# Fitting a nanobody to the surface of YgiN

How can a few protein loops grip a surface that mixes oily side chains with polar and charged ones? Covering the oily groups is generally favorable, but any polar group that loses its water needs a new partner. That is the problem posed by this site of helices and strands on YgiN, a putative quinol monooxygenase from Gammaproteobacteria.

The target sequence is: MLWVIATITTAPGHDKDVLNALLDIAPTVRQEAGCQLYQPSQDHPEGPTAYAPPRPDTVTVIEAWDSRQALDDHMATPHMTRFSEATSEWVTHAEIRLIDPVDA

The starting nanobody is: QVQLVESGGGMVQPGGSLRLSCAASGFTSRHYPMSWVRRAPGKGPEWVSYIDGIFNFPLYADSVKGRFTISRDNAKNTLYLQMNSLKPEDTALYYCARGNALGREADYWGQGTQVTVSS

Predicted complex (target, then binder):
């Protein structure tokens, strides 16, 4: 099991556009071989508190894949290519972090 | 009009290195996935590498993993392929393409640059 946190920072106000584009492809991604979780997300709006404050213009995708190969295959799909072409003008920064769950 | 112009090919000894360049014009390449594809003598096209348009997440064919590195310079609108530890089987005409050539979603291609690894 490979966990993934993808963080996308957008031009001001375009987080909604990127989020909507992710929601459009999410059902297709969830049917890909090896996809265990694919959840477009945004920071919780209530802050500041004892928790970190919400980040402006930021979209998060929380993912889980059976293997590194499943993730690599996902990144090469036609729907991910179309997503990139539709949204990249709004994206100012993006990071993908691969996370191994640690037991016990 | 969209154009892709490859350069940096040449003759090199086995174990040597080359860096290929692909100058893009008519579009902003940072917004697009980009691919390298090669065509060896007497063979069909073989996908080599791909870099996505959002995360700059690189993918490589198994035959080149650990030896080749795809990158881009957005300020110069240019895609690169750093090729290290070259082997005679890397001899080919190398093309850059706009889009995902592995998924057959590439729409524009350059004319190619020849790489020859002499043994």
């Amino acid at each position: 099991m490979l966990w993934v946190i993808a963080t996308i920072t957008t031009a001001p106000g375009h987080d909604k556009d990127v989020l909507n584009a992710l929601l459009d492809i999410a059902p297709t991604v969830r049917q890909e071989a090896g996809c265990q979780l694919y959840q477009p997300s945004q920071d919780h709006p209530e802050g500041p508190t004892a928790y970190a404050p919400p980040r402006p213009d930021t979209v998060t995708v929380i993912e889980a894949w059976d293997s590194r190969q499943a993730l690599d295959d996902h990144m090469a799909t036609p729907h991910m290519t179309r997503f990139s072409e539709a949204t990249s003008e709004w994206v100012t920064h993006a990071e993908i972090r691969l996370i191994d769950p640690v037991d016990a | 009009q969209v154009q892709l112009v490859e350069s940096g090919g040449g003759m090199v000894q086995p174990g040597g290195s080359l860096r290929l360049s692909c100058a893009a014009s008519g579009f902003t390449s940072r917004h697009y996935p980009m691919s390298w594809v090669r065509r060896a003598p007497g063979k069909g096209p073989e996908w080599v590498s791909y870099i996505d348009g959002i995360f700059n997440f690189p993918l490589y064919a198994d035959s080149v993993k650990g030896r080749f590195t795809i990158s881009r310079d957005n300020a110069k609108n240019t895609l690169y392929l750093q090729m290290n530890s070259l082997k005679p089987e890397d001899t080919a005409l190398y093309y850059c393409a706009r889009g995902n050539a592995l998924g057959r979603e590439a729409d524009y291609w350059g004319q190619g640059t020849q790489v020859t690894v002499s043994s």

Residues are numbered sequentially along each chain, not by an antibody scheme. All structures and binding outcomes here are computed estimates, with no experimental measurement behind them. Each round modifies the best design so far and is compared with it.

## CDR2 against the helices and strands

What happens when the binder takes the replacement I54→L?

It is predicted to bind worse, so isoleucine stays. I54 rests against target S84, S88 and V91. Leucine has the same volume but branches farther from the backbone, which may fit less well in this design. The variant cannot be placed reliably, leaving the cause uncertain.

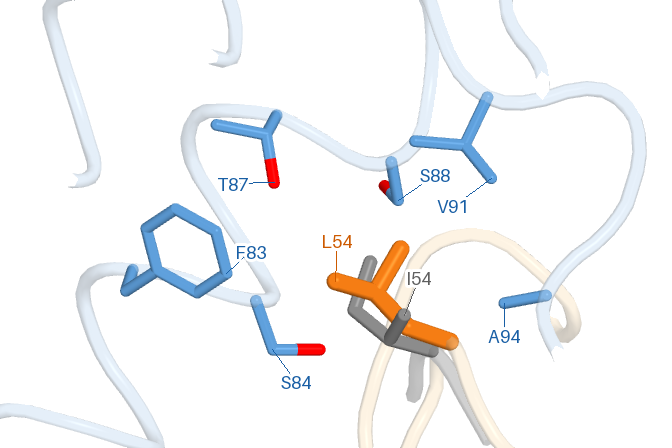
I54→L near target S84, S88 and V91, with the old side chain gray, the new one orange and target residues blue. Only one of the repeated predictions is pictured each time, with dashes for its possible hydrogen bonds; the text counts only contacts that most of the models share.

How does the binder fare with L59→Y?

The modelled interaction gets far weaker. L59 lies against target D72 on a helix, whereas the tyrosine variant has no dependable pose. A long, rigid ring may be too bulky here, and leucine is kept.

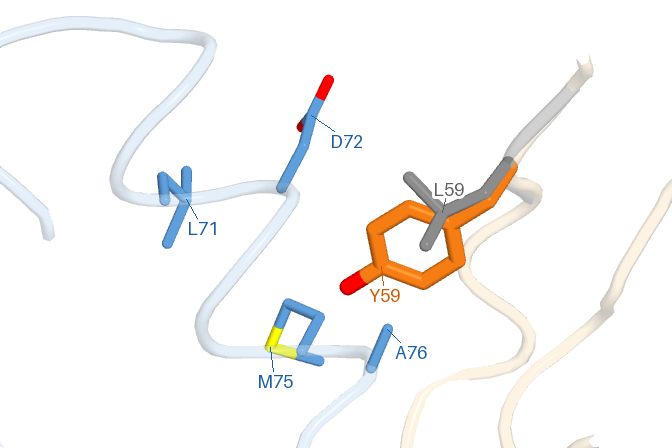
L59→Y, laid onto the earlier design's pose, beside target L71, D72, M75 and A76.

What does F55→W do?

It is predicted to impair binding. The binder's F55 contacts target M75 and the strand residues A6, I8, A94, E95 and I96, a mostly nonpolar patch. Tryptophan's contacts cannot be established, but its double ring plausibly overfills a space that suits phenylalanine.

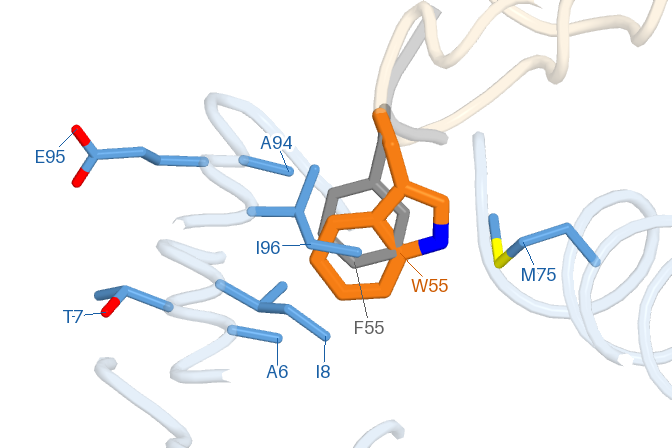
F55→W among target A6, I8, M75, A94, E95 and I96.

What is the effect of Y50→V?

This variant is predicted to bind far worse. The binder's Y50 hydrogen-bonds to the backbone of target M75, and with valine no trustworthy complex emerges. Valine lacks both the hydroxyl and the ring, so the loss could reflect missing bulk rather than the missing bond.

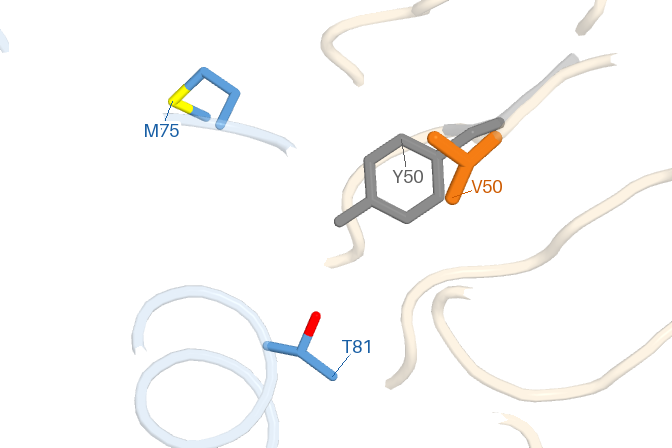
Y50→V beside target M75 and T81.

## Across the three binding loops

What follows from H31→A in CDR1?

The modelled interaction gets weaker. The binder's H31 touches target S88 and E89 and hydrogen-bonds to both the side chain and backbone of S88. The alanine variant's placement is uncertain, though a methyl group probably covers too little of this helix.

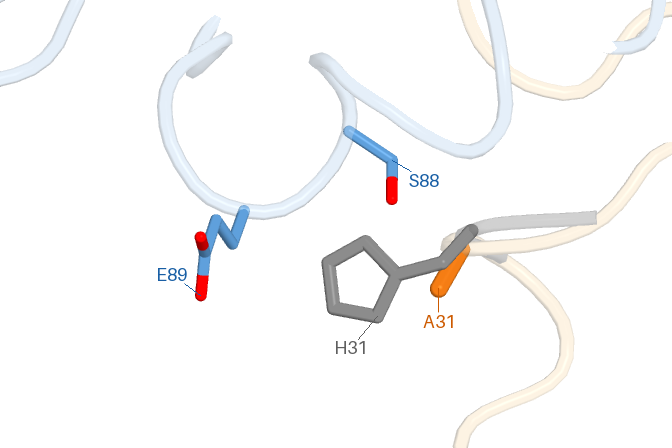
H31→A next to target S88 and E89.

Back in CDR2, how does F55→V compare?

It is predicted to impair binding severely, and its position on the target is unresolved. Valine is hydrophobic, but it is probably too short to span the patch from target A6 and I8 to I96 as phenylalanine does.

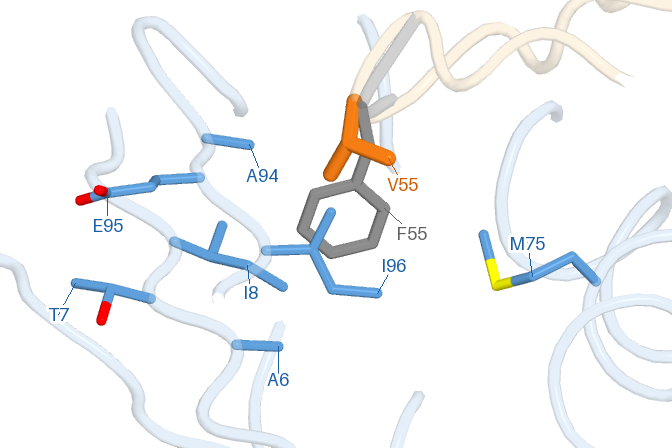
F55→V, laid onto the earlier design's pose, with target A6, I8, M75, A94 and I96.

And N100→D, in CDR3?

The binder is predicted to bind far worse, leaving the starting sequence as the best design so far. Its N100 hydrogen-bonds to the backbone of target A76, while the variant yields no reliable arrangement. Aspartate has a similar shape but cannot donate a hydrogen bond, and its charge may be unwelcome beside a backbone carbonyl.

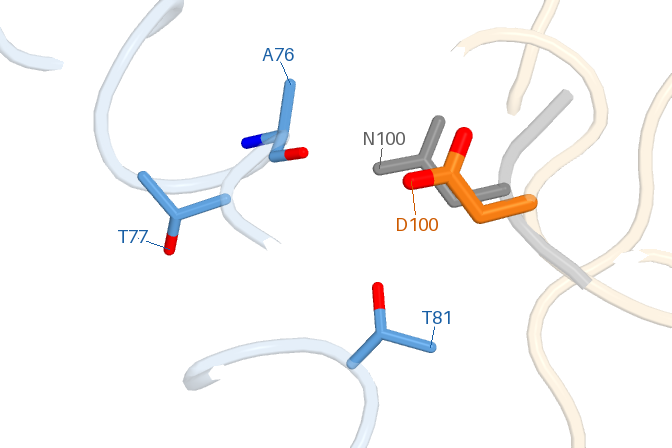
N100→D near target A76, T77 and T81.

## CDR2 along the target helices

What comes of F57→Y?

The modelled interaction gets far stronger, and the replacement is carried forward. The binder's F57 leans only on target M75. Tyrosine keeps that contact, adds L71 and I96, and hydrogen-bonds to target R68 and D72. Nearby, binder I54 gains a contact with target I8.

The likely explanation is that tyrosine suits a boundary between two kinds of surface: its ring lies on nonpolar side chains while its hydroxyl reaches charged ones.

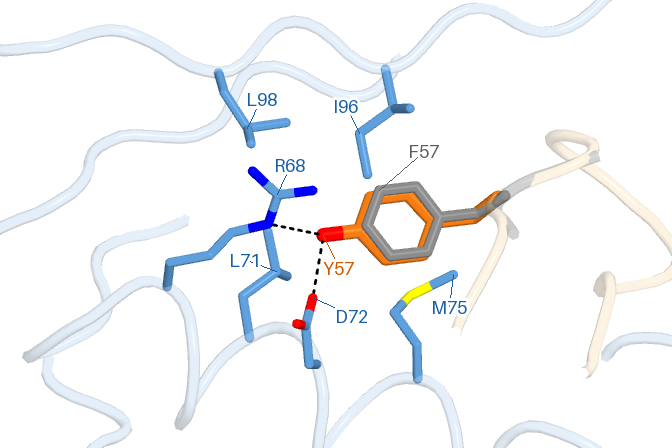
F57→Y with target R68, L71, D72, M75 and I96.

How does the interface respond to G53→N?

The replacement is predicted to improve binding and joins the best design so far. The binder's G53 only grazes target S84 and S88, whereas asparagine settles against S84 and hydrogen-bonds to its backbone. This new polar attachment appears to outweigh two lost contacts, those of binder D52 with target M75 and binder I54 with target I8.

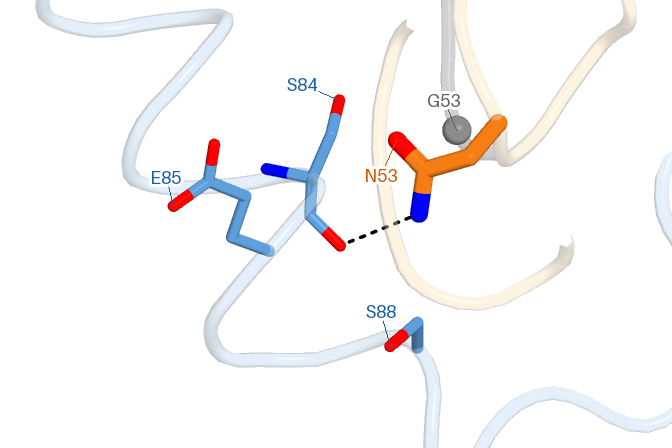
G53→N beside target S84, E85 and S88.

## The polar side chains of CDR1 and CDR3

What happens with N100→A?

The variant is predicted to bind worse, so asparagine remains. In the best design so far, N100 hydrogen-bonds to the backbone of target A76 and also bonds to and touches T81. Alanine makes no lasting contact. Binder L102 picks up target A76, while binder E105 leaves target P78. Together with the aspartate result, this suggests that the neutral amide itself is useful.

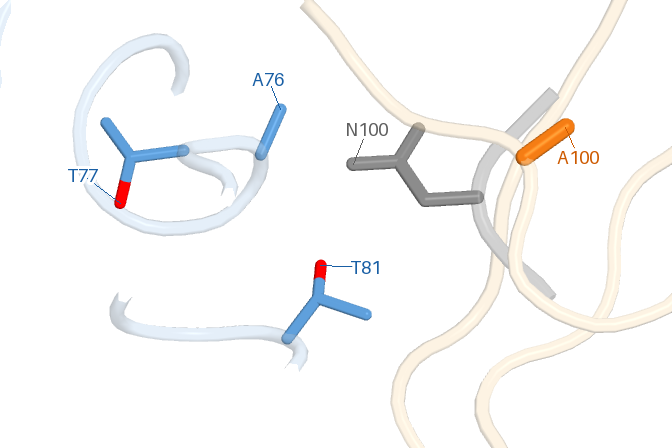
N100→A near target A76, T77 and T81.

Does H31→R alter the interaction?

Predicted binding is about the same, and histidine is retained. The binder's H31 touches and hydrogen-bonds to target S88. Arginine bonds to S88 through its own backbone and lies against S88 and E89, without forming a salt bridge. Either large polar residue seems to supply coverage that alanine cannot.

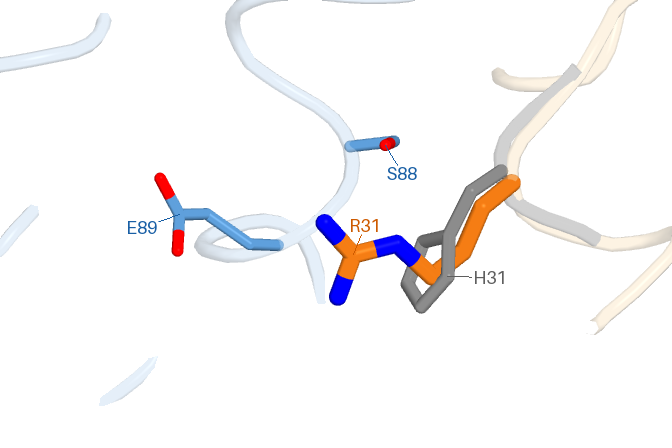
H31→R next to target S88 and E89.

What do Y32→R and G103→K do together?

The pair is predicted to improve binding, and both replacements are carried forward. The binder's Y32 rests on target E85, and arginine preserves that contact while adding a salt bridge. The binder's G103 has no consistent partner, whereas lysine reaches target A76 and P78, presumably using the hydrocarbon part of its chain. Binder Y50 also gains a hydrogen bond to target T81.

Both charge pairing and added packing could help, but this round cannot separate their contributions.

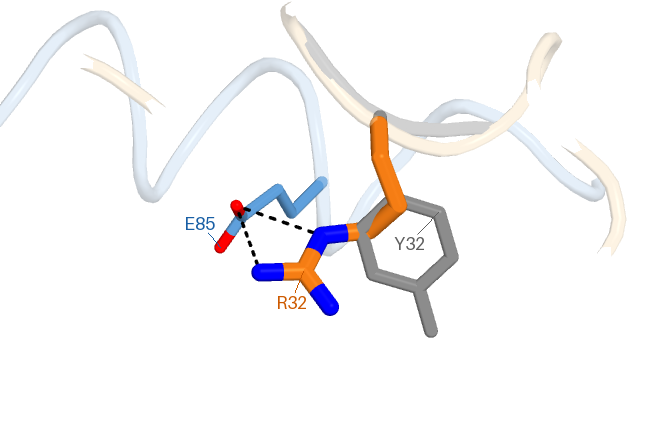
Y32→R beside target E85.

## Around the target's helices and their connecting loop

What difference does Y50→F make?

The modelled interaction is essentially unchanged, and tyrosine stays. The binder loses its hydrogen bond from Y50 to target T81, and phenylalanine only brushes M75 and T81. Set beside the valine result, this suggests that the ring matters more than the hydroxyl, perhaps because it supports neighboring binder residues.

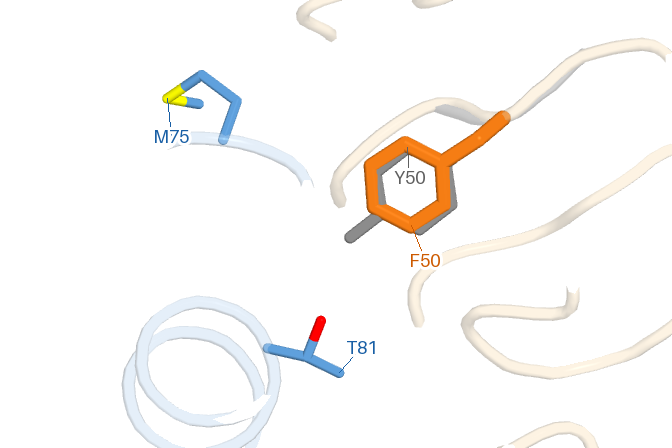
Y50→F beside target M75 and T81.

How does L59→N turn out?

The binder is predicted to bind far worse. By now its L59 contacts target D72, M75 and A76, and with asparagine the complex cannot be modelled with confidence. An amide of similar size probably makes a poor partner for methionine and alanine. Given the tyrosine result, both size and nonpolar character seem to count.

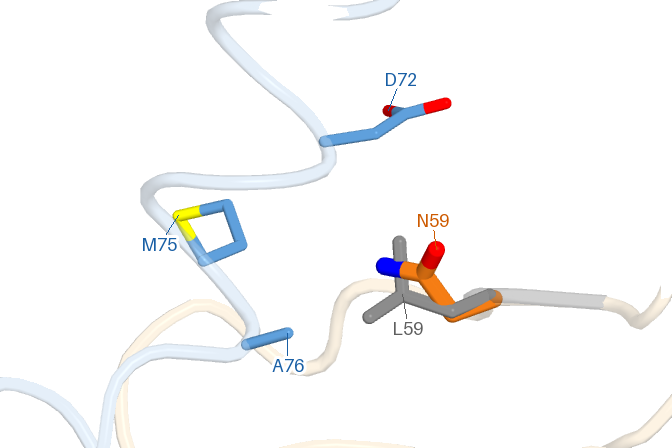
L59→N, laid onto the earlier design's pose, beside target L71, D72, M75 and A76.

What is the result of E105→W?

It is predicted to impair binding, so glutamate is kept. The binder's E105 touches target P78, and tryptophan touches both P78 and R82, while binder Y50 loses its hydrogen bond to target T81. These contacts do not readily explain the decline, since Y50→F gives up the same bond with little effect. Removing a negative charge near target R82 is one possible cause.

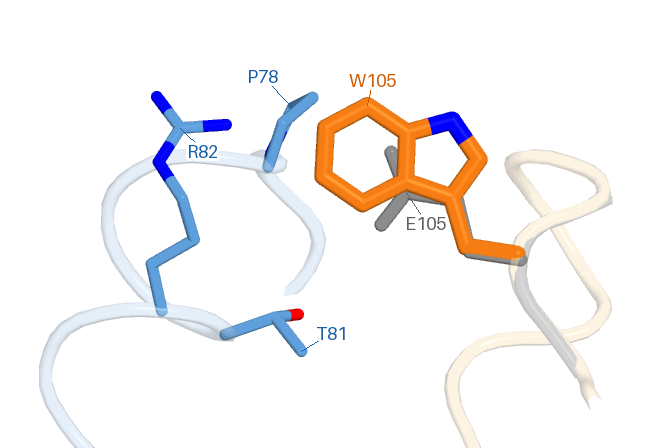
E105→W with target P78, T81 and R82.

Where does P33→N leave the design?

Predicted binding stays about level, and proline remains. The binder's P33 sits against target E85. Asparagine holds that contact and adds hydrogen bonds to S84, E85 and the backbone of T81. Elsewhere, binder N53 gains a bond to target S88, but binder Y50 and N100 both lose theirs to target T81, with Y50 resting against it instead. The gains may simply be offset by these losses and by the cost of shedding water.

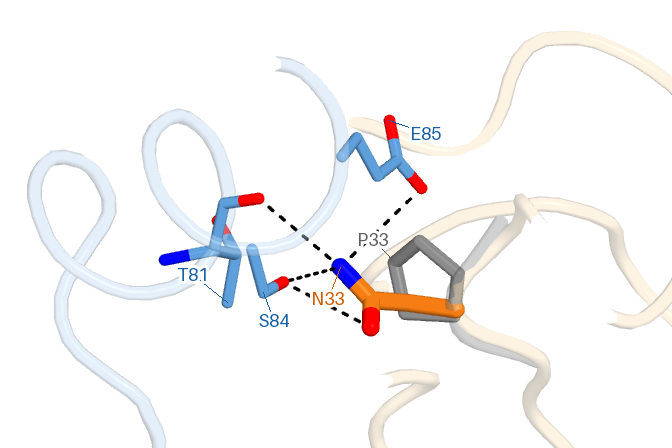
P33→N near target T81, S84 and E85.

## The nonpolar tip of CDR2

What does the binder make of F55→A?

The modelled interaction gets far weaker. The binder's F55 covers target A6, I8, A94, E95 and I96, of which alanine reaches only I96. Binder K103 also loses touch with target P78. Along with valine and tryptophan, this result points to a patch that suits a single aromatic ring.

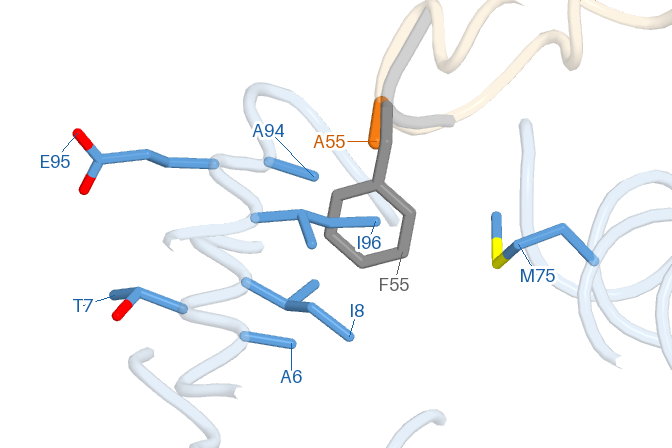
F55→A among target A6, I8, A94, E95 and I96.

How does I54→L behave in the current design?

It is predicted to bind about as well, and isoleucine is retained. The binder's I54 contacts target S84, S88 and V91, while leucine keeps V91 and exchanges the serines for F83. The same replacement is predicted to impair binding in the starting design, so its effect seems to depend on its surroundings. The contacts added since may steady the loop enough to accept either shape.

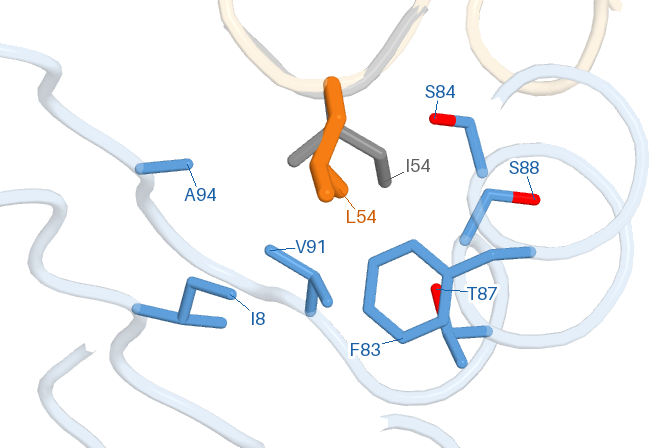
I54→L with target F83, S84, S88 and V91.

## The interface as a whole

The best design overall carries Y32→R, G53→N, F57→Y and G103→K. It is predicted to bind far better than the start, and its interface is modelled with confidence.

Its sequence is: QVQLVESGGGMVQPGGSLRLSCAASGFTSRHRPMSWVRRAPGKGPEWVSYIDNIFNYPLYADSVKGRFTISRDNAKNTLYLQMNSLKPEDTALYYCARGNALKREADYWGQGTQVTVSS

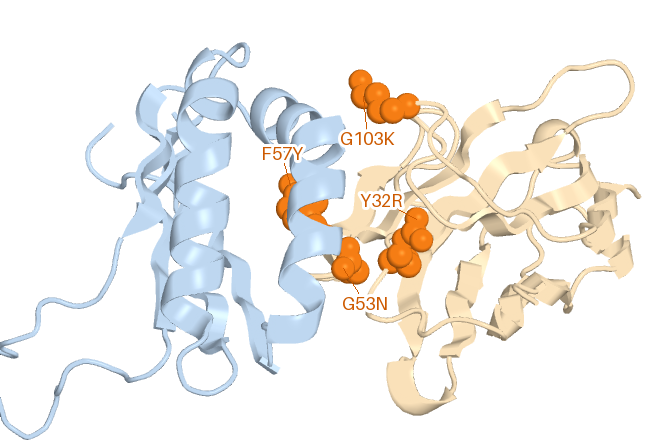
The final complex, with the target pale blue, the binder pale orange and side chains that differ from the start as orange spheres.

What does this target want from a binder?

The predictions favor a closely sized nonpolar core in CDR2. That means phenylalanine at binder position 55 over the target's strands, leucine at 59 against target M75 and A76, and an aromatic ring at 50. At 57 they favor tyrosine, which combines nonpolar packing with hydrogen bonds to target R68 and D72.

Around that core, they favor asparagines at binder positions 53 and 100 to meet the target backbone, and a large polar residue at 31. Arginine at 32, facing target E85, and lysine at 103, over target A76 and P78, are supported as a pair. Binder positions 33 and 54 show some latitude in the final design.

The predictions argue against shrinking binder positions 31, 50, 55 or 100, putting larger rings at 55, 59 or 105, making 59 polar, or placing an acid at 100. Extra contacts alone do not ensure stronger predicted binding, which seems to depend on each side chain matching the size and chemistry of the surface it covers.